A glutamate on one of the target's helices is the most distinctive residue of this site, an acid set beside a patch of leucines and a group of basic side chains. The target is a DUF982 domain-containing protein from Rhizobiaceae, possibly a single domain of it, and the binder is a nanobody. All structures and binding effects here are model predictions, and experiments might show otherwise.

Target sequence: MSTLVIESDFTVAWKVPVQVRVGRGFVESVRGPEEGLQYLSYRWPVTSGTCYDEARLKCLRALQKRFPCEAARDAFILAAQEARMLAS

Starting nanobody, numbered sequentially along the chain: QVQLVESGGGSVQAGGSLRLSCAASGSIFIFDRLGWYRQAPGKQRELVAAITSGGSTNYADFVKGRFTISRDNAKNTVYLQMNSLKPEDTAVYYCKAIKILDESRGDVEFYWGQGTQVTVSS

Backbone model:
Amino acid sequence: MSTLVIESDFTVAWKVPVQVRVGRGFVESVRGPEEGLQYLSYRWPVTSGTCYDEARLKCLRALQKRFPCEAARDAFILAAQEARMLAS
Amino acid sequence: QVQLVESGGGSVQAGGSLRLSCAASGSIFIFDRLGWYRQAPGKQRELVAAITSGGSTNYADFVKGRFTISRDNAKNTVYLQMNSLKPEDTAVYYCKAIKILDESRGDVEFYWGQGTQVTVSS
Repeated sequence: MSTLVIESDFTVAWKVPVQVRVGRGFVESVRGPEEGLQYLSYRWPVTSGTCYDEARLKCLRALQKRFPCEAARDAFILAAQEARMLAS
Repeated sequence: QVQLVESGGGSVQAGGSLRLSCAASGSIFIFDRLGWYRQAPGKQRELVAAITSGGSTNYADFVKGRFTISRDNAKNTVYLQMNSLKPEDTAVYYCKAIKILDESRGDVEFYWGQGTQVTVSS
């Protein structure tokens, strides 16, 4: 009789982080939609554009469990490409 | 002005426990998400745990049941109970809050605390 193994929630994370570069800085890993939303809100060079708007919305919806987490990753990648931030 | 203030950090031996607290001052609203991030020297800041206003929780994989996040909505305070601490848990721990400004546009505001040092010696 043991219940030491307890059900826990795992973070909402992307299976493969997205690699980005802010300005001339080091490559940074974006590991899920919350981090993605942080980058879009404070680290983005241009706060406009179709892909930018979609990424913000979809990342927030993924945090609310109203949109697939991996599809939000796709939207974030498109925004990073639009902003010329996608590394590698 | 909203300020997040962490407390409860310090030094502990491996296997020990610490309880972090983060209180919002100057705030009259309940945040949509509260959470903890950490940053070790030379590493990127990473999520540790988060909790919604409704009590749903998320944990990083490395937590593996060792940490428990909780919140007191009446005090706009979030807690992190850290058990079975390891030297690799050594980091500055930051409180973070999210307020949704416009859900239809994905507009949010993030708030960060100044951080509290946690040091776990072997």

At the outset, the target's glutamate, Glu34, meets the binder's Arg33, Tyr37 and Lys96, while the CDR3 loop lies across the target's Leu37 and Leu60. Every replacement is made in the binder, and each variant is compared with the working design, the best one so far.

## I30S

I30S changes a CDR1 isoleucine that has no lasting contact with the target. The replacement is expected to leave the complex essentially unchanged. Serine makes no lasting contact either, and the starting nanobody remains the working design.

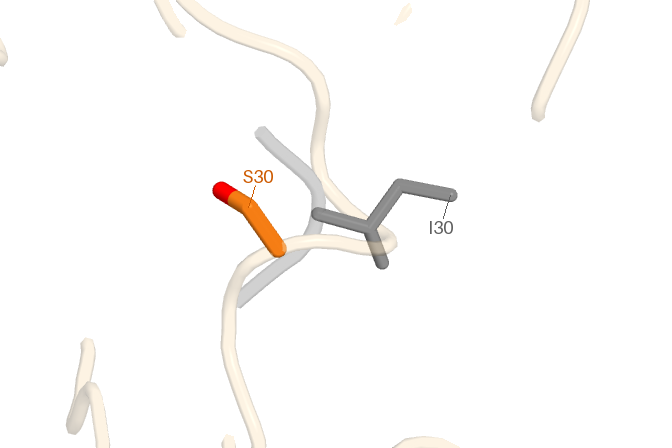
I30S is shown with no target residue near enough to draw; in the close-ups, old side chains are gray, new ones orange and target residues blue. Only one of the repeated predictions is pictured each time, with dashes for its possible hydrogen bonds; only those that persist from model to model count as bonds in the text.

## I98T, G106P and D107V

In CDR3, Ile98 rests against the target's Glu34, Gly106 skims the helical surface, and Asp107 forms a salt bridge with the target's Arg56. Together, the replacements seem very unfavorable to predicted binding and are dropped. Thr98 hydrogen-bonds to Glu34, and Pro106 contacts the target's Arg56, Leu57 and Leu60, but Val107 disengages. The lost salt bridge or a stiffer loop may outweigh these gains.

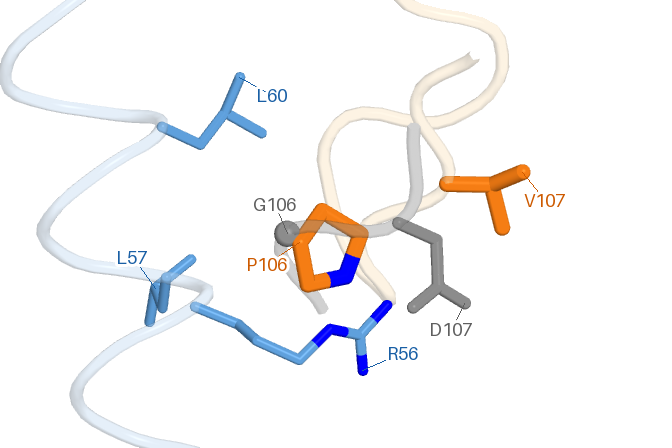
G106P and D107V are shown with the target's Arg56, Leu57 and Leu60.

## Y59F

Tyr59 of CDR2 shares a backbone hydrogen bond with the target's Thr11. In the Y59F variant, modelled binding is about as strong as in the working design, which stays. Phe59 only brushes that stretch, while the binder's Arg45 gains a backbone hydrogen bond to the target's Arg31. The tyrosine hydroxyl appears dispensable.

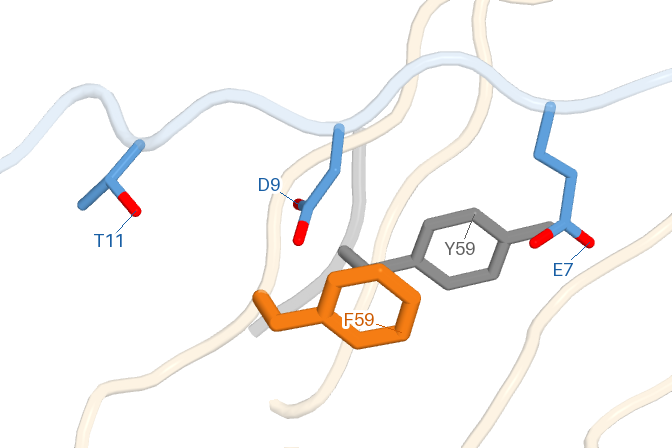
Y59F is shown with the target's Glu7, Asp9 and Thr11.

## E103D

Glu103 of CDR3 lies against the target's Gln64, hydrogen-bonds to it and pairs with Arg66. E103D is expected to strengthen the complex, and it enters the working design. Asp103 keeps both partners and adds a salt bridge and a backbone hydrogen bond to the target's Arg61; the Arg45 bond to Arg31 also appears. The shorter acid probably fits better among these arginines, although its link to Arg66 comes and goes in later models.

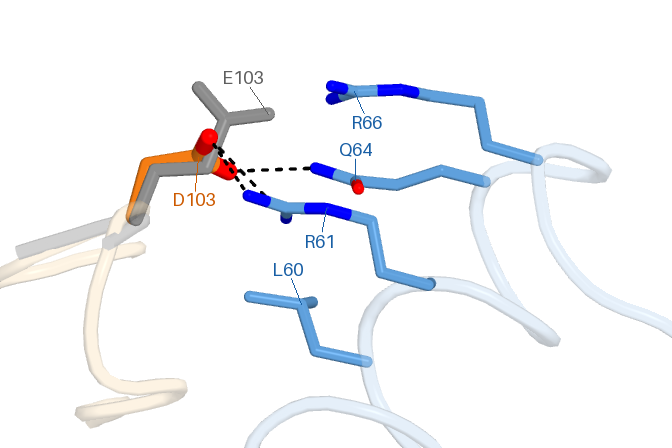
E103D is shown with the target's Leu60, Arg61, Gln64 and Arg66.

## I28D, N58D and R105K

Ile28 of CDR1 has no stable partner. Asn58 of CDR2 touches the target's Val12 and hydrogen-bonds to the Phe10 backbone, while Arg105 of CDR3 grazes its Asp53, Arg56 and Leu57. The combination seems favorable to predicted binding, and all three replacements are carried forward.

Asp58 stays against Val12 and trades the hydrogen bond for a salt bridge with the target's Lys65, to which the binder's Thr57 adds a backbone hydrogen bond. Asp28 and Lys105 engage no more than their predecessors. The new charge pair is a plausible cause, though this variant cannot isolate it.

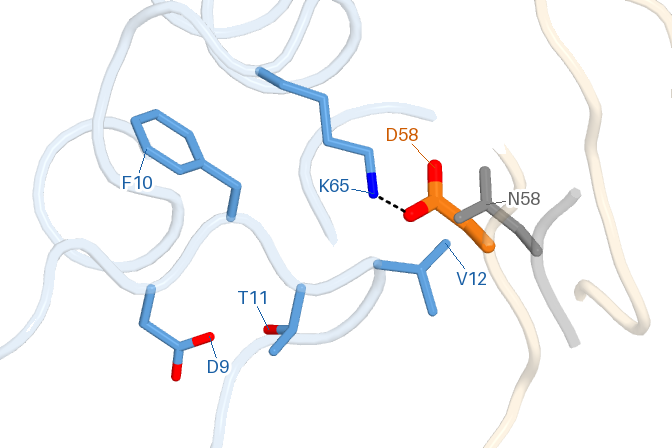
N58D is shown with the target's Asp9 to Val12 and Lys65.

## R33K, K105Y and D107G

Arg33 of CDR1 pairs with the target's Glu34 and leans on Leu63, Lys105 is peripheral, and Asp107 pairs with the target's Arg56. In this variant, modelled binding is much weaker than in the working design, which is retained. Lys33 preserves the salt bridge but leaves Leu63, Tyr105 makes only glancing contact, and Gly107 cannot pair with Arg56. Several neighboring contacts also rearrange, so the cost may be shared.

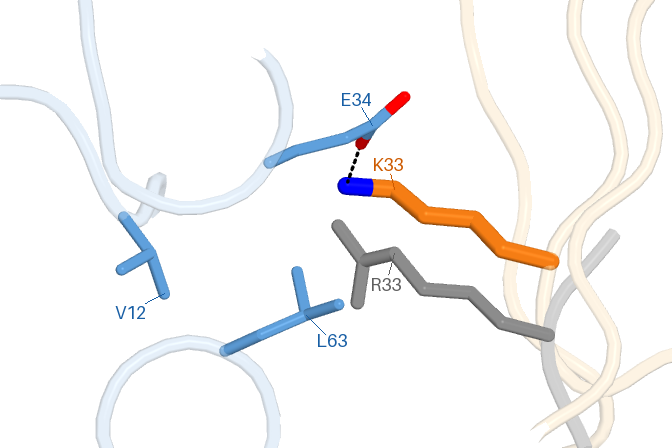
R33K is shown with the target's Val12, Glu34 and Leu63.

## R33E

R33E reverses the charge of the arginine that contacts the target's Glu34 and Leu63. It is expected to weaken the complex greatly and is not kept. The nanobody adopts a different pose, with Glu33 only skimming the target's Leu60 and Gln64. Turning a salt bridge into a repulsion probably drives it away from Glu34.

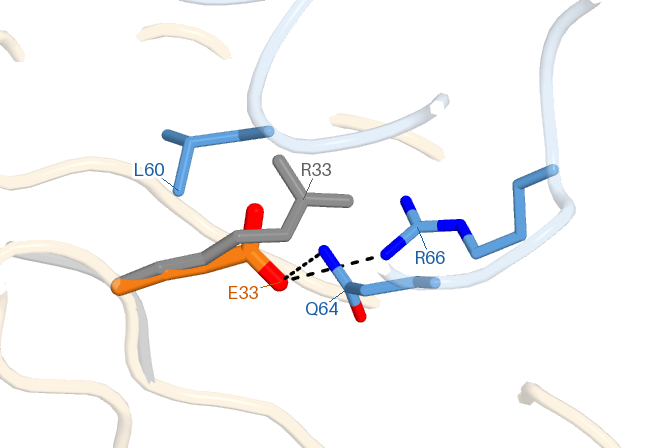
R33E is shown with the target's Leu60, Gln64 and Arg66, the old binder laid onto the new pose.

## S56T, G106E and F110L

Ser56 of CDR2 grazes the target's Lys65, and Gly106 lies lightly over the region of Leu60. Phe110 of CDR3 nestles against the target's Leu37, Gln38 and Tyr42, with a backbone hydrogen bond to the last. The set seems highly unfavorable to predicted binding and is discarded. No reliable pose emerges, so the loss of the aromatic ring is only a suspected cause.

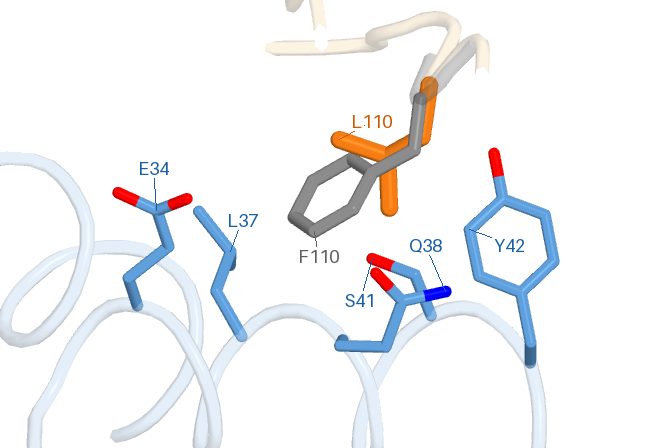
F110L is shown with the target's Glu34, Leu37, Gln38, Ser41 and Tyr42, laid onto the earlier design's pose.

## R33G, D58E and Y59L

Arg33 holds the target's Glu34, Asp58 contacts its Val12 and Lys65, and Tyr59 now just brushes Val12. Modelled binding in this variant is far weaker than in the working design, which stands. The pose shifts, and Gly33 and Leu59 make no lasting contact. Glu58 still pairs with Lys65 but approaches the target's like-charged Asp9. Both that repulsion and the missing arginine could contribute.

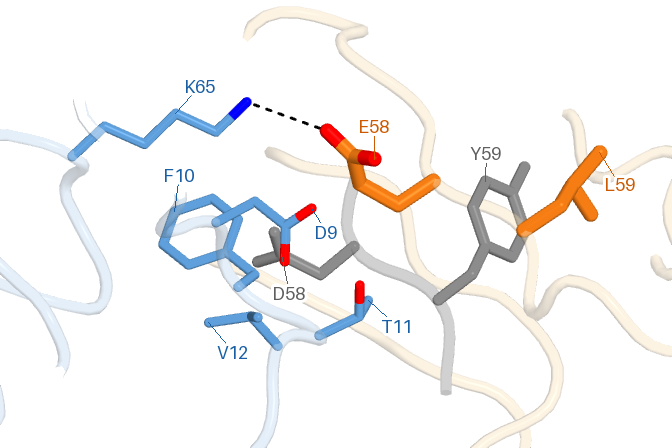
D58E and Y59L are shown with the target's Asp9 to Val12 and Lys65.

## F110R

F110R alone replaces the ring seated against the target's Leu37, Gln38 and Tyr42. It is expected to weaken the complex severely, so Phe110 stays. The model finds no dependable pose. A flexible, charged side chain presumably cannot stand in for a flat, nonpolar ring on this surface.

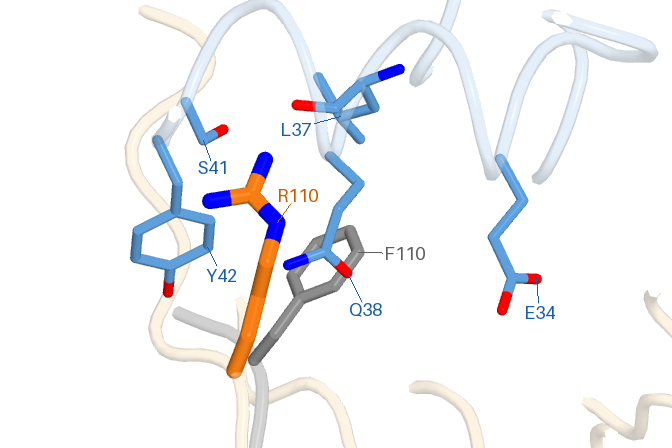
F110R is shown with the target's Glu34, Leu37, Gln38, Ser41 and Tyr42, laid onto the earlier design's pose.

## I100D

Ile100 of CDR3 rests on the target's Leu60. I100D seems unfavorable to predicted binding and is set aside. Asp100 only grazes Leu60 and Gln64, and the bond from the binder's Thr57 to Lys65 disappears. Although basic residues lie nearby on the target, this position apparently needs to cover a leucine, which a small acid does poorly.

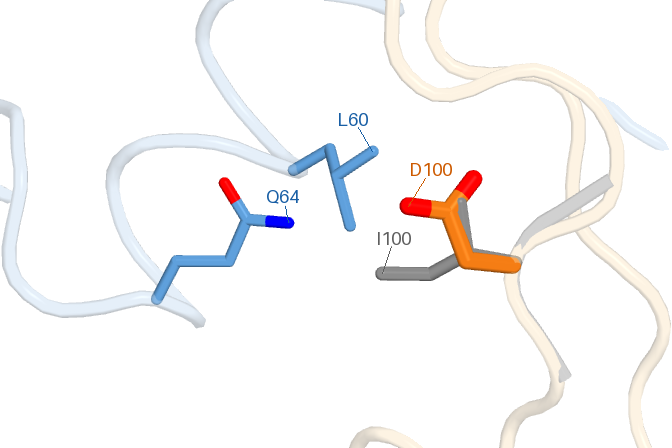
I100D is shown with the target's Leu60 and Gln64.

## D103K

Asp103 pairs with the target's Arg61 and hydrogen-bonds to both Arg61 and Gln64. In the D103K variant, modelled binding is weaker than in the working design, so the aspartate remains. Lys103 forfeits these bonds and brings a positive charge near the target's Arg66, which suggests that an acid suits this corner.

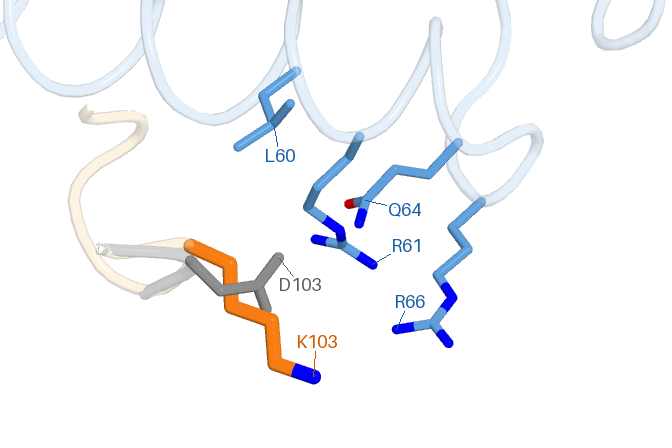
D103K is shown with the target's Leu60, Arg61, Gln64 and Arg66.

## S56Y

S56Y enlarges a serine that scarcely reaches the target's Lys65. The complex is expected to be about as stable as before, and the working design is unchanged. Tyr56 finds no lasting partner, which probably explains why its bulk is tolerated. The backbone bonds from the binder's Arg45 and Thr57 lapse without evident cost.

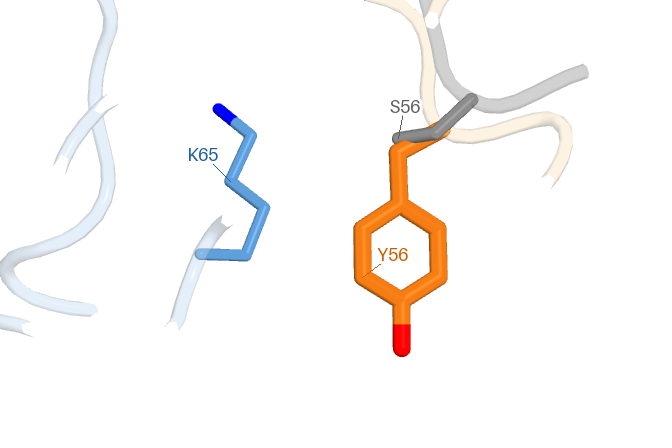
S56Y is shown with the target's Lys65.

## A50S, D103S and K105D

Ala50 of CDR2 brushes the target's Glu34, Asp103 binds its Arg61 and Gln64, and Lys105 lies loosely near Asp53 and Arg56. The combination seems very unfavorable to predicted binding and is not adopted. No trustworthy pose is obtained. Removing the acid at 103 may contribute, but the penalty exceeds that of D103K, so the other replacements may matter too.

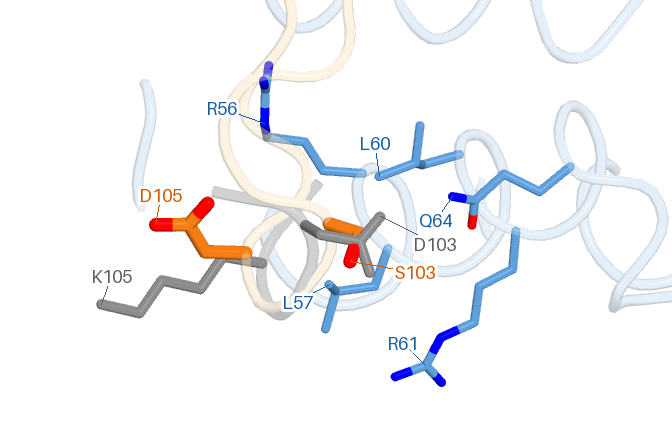
D103S and K105D are shown with the target's Arg56, Leu57, Leu60, Arg61 and Gln64.

## I98M

Ile98 sits against the target's Glu34. In the I98M variant, modelled binding is stronger, and methionine joins the working design. Met98 lightly touches the target's Leu37, Leu60 and Leu63, while the binder's Thr57 loses its bond to Lys65. A flexible nonpolar chain may suit these leucines, but such faint contacts do not clearly explain the gain.

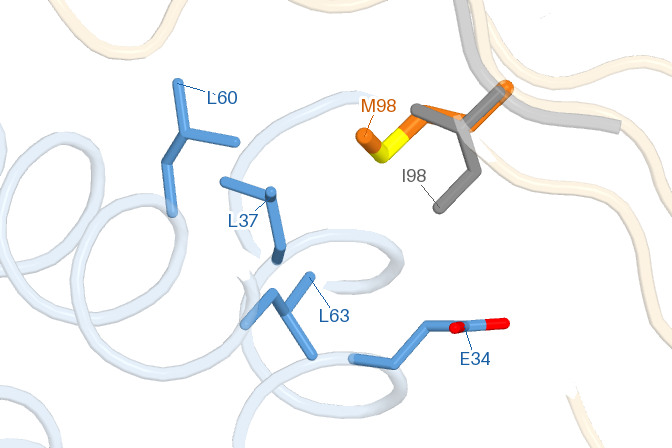
I98M is shown with the target's Glu34, Leu37, Leu60 and Leu63.

## D58R

Asp58 touches the target's Val12 and pairs with Lys65. D58R is expected to weaken the complex and is rejected. Arg58 lies against Phe10, Val12 and Lys65, but now confronts the lysine with a like charge, and the binder's Leu47 leaves Val12. Charge matching seems to matter more here than added surface.

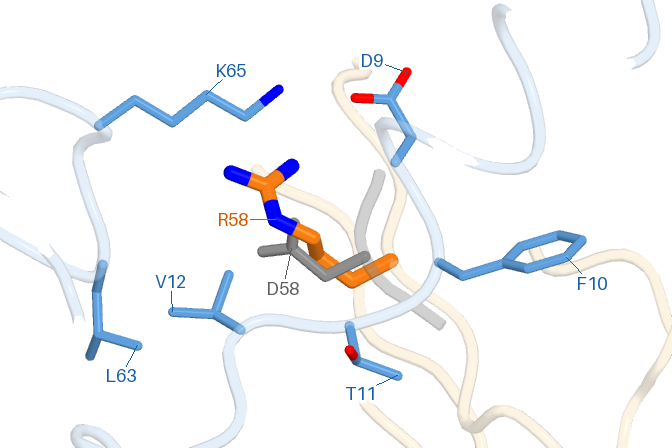
D58R is shown with the target's Asp9 to Val12, Leu63 and Lys65.

## S56F, G106S and F110N

Ser56 and Gly106 make only light contact, whereas Phe110 lies against the target's Glu34, Leu37, Gln38 and Tyr42. These replacements seem strongly unfavorable to predicted binding, and none is kept. Phe56 reaches the target's Lys65 and Ser106 binds Arg56, but Asn110 merely brushes Gln38. The pose shifts, breaking framework bonds to the target's Ser29 and Arg31, plausibly because the ring no longer anchors it.

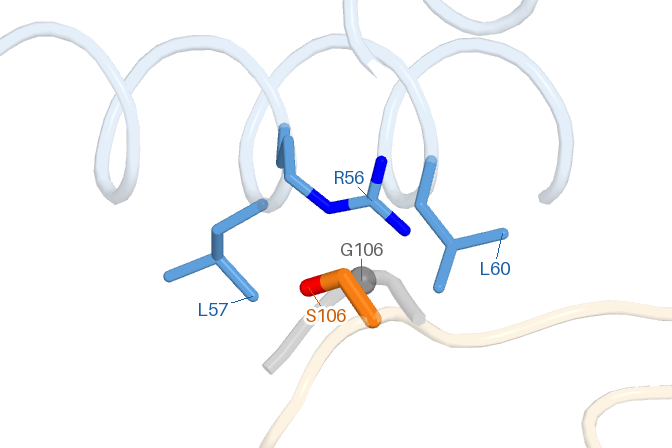
G106S is shown with the target's Arg56, Leu57 and Leu60.

## I100L, E109Q and F110G

In CDR3, Ile100 covers the target's Leu60, Glu109 skims Tyr42, and Phe110 sits between Leu37 and Tyr42. Modelled binding in this variant is far weaker than in the working design, which is retained. No convincing pose results. The other replacements are conservative, so removing the ring is the likeliest cause, consistent with F110R.

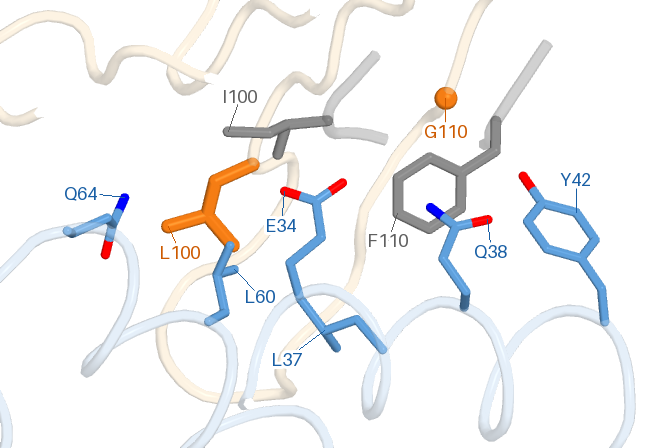
F110G and I100L are shown with the target's Glu34, Leu37, Gln38, Tyr42, Leu60 and Gln64.

## E109V

E109V removes the charge from a residue that only grazes the target's Tyr42. It is expected to leave the complex much as it is and is not carried forward. Val109 makes the same faint contact, suggesting that this side chain contributes little.

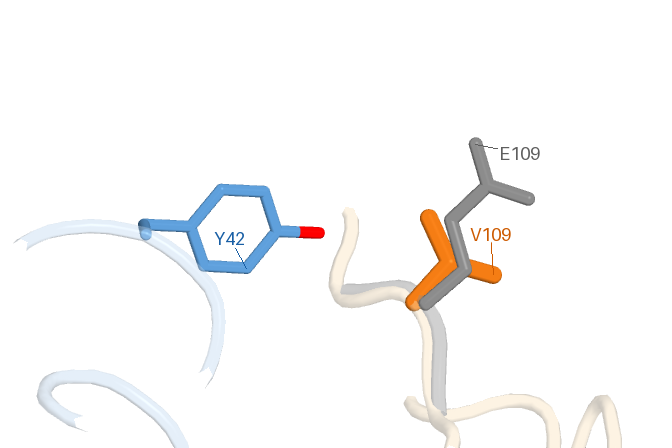
E109V is shown with the target's Tyr42.

## What the predictions favor

The best design overall carries I28D, N58D, I98M, E103D and R105K. It is predicted to bind far better than the starting nanobody, with a confidently modelled interface.

Final sequence: QVQLVESGGGSVQAGGSLRLSCAASGSDFIFDRLGWYRQAPGKQRELVAAITSGGSTDYADFVKGRFTISRDNAKNTVYLQMNSLKPEDTAVYYCKAMKILDDSKGDVEFYWGQGTQVTVSS

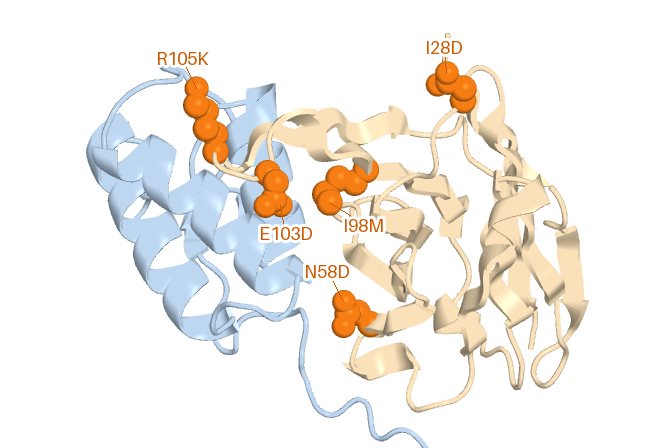
The final complex is shown with the target in pale blue, the binder in pale orange and the changed side chains as orange spheres.

The predictions favor positive charge around the target's Glu34, supplied by the binder's Arg33 and Lys96 alongside a hydrogen bond from Tyr37. They also favor Phe110 against the target's Leu37, Gln38 and Tyr42, and nonpolar residues over its leucines, namely Met98, Ile100 and Val108. The binder's Tyr37, Lys96 and Val108 are never varied, so their roles rest on contacts alone.

The target's basic residues call for short acids: Asp58 at Lys65, Asp103 at Arg61 and probably Asp107 at Arg56, although the last is only tested in combinations. Binder positions 30, 56, 59 and 109 tolerate the single replacements tried. The models argue against an acid at 33 or 100, a base at 58 or 103, and giving up the aromatic ring at 110.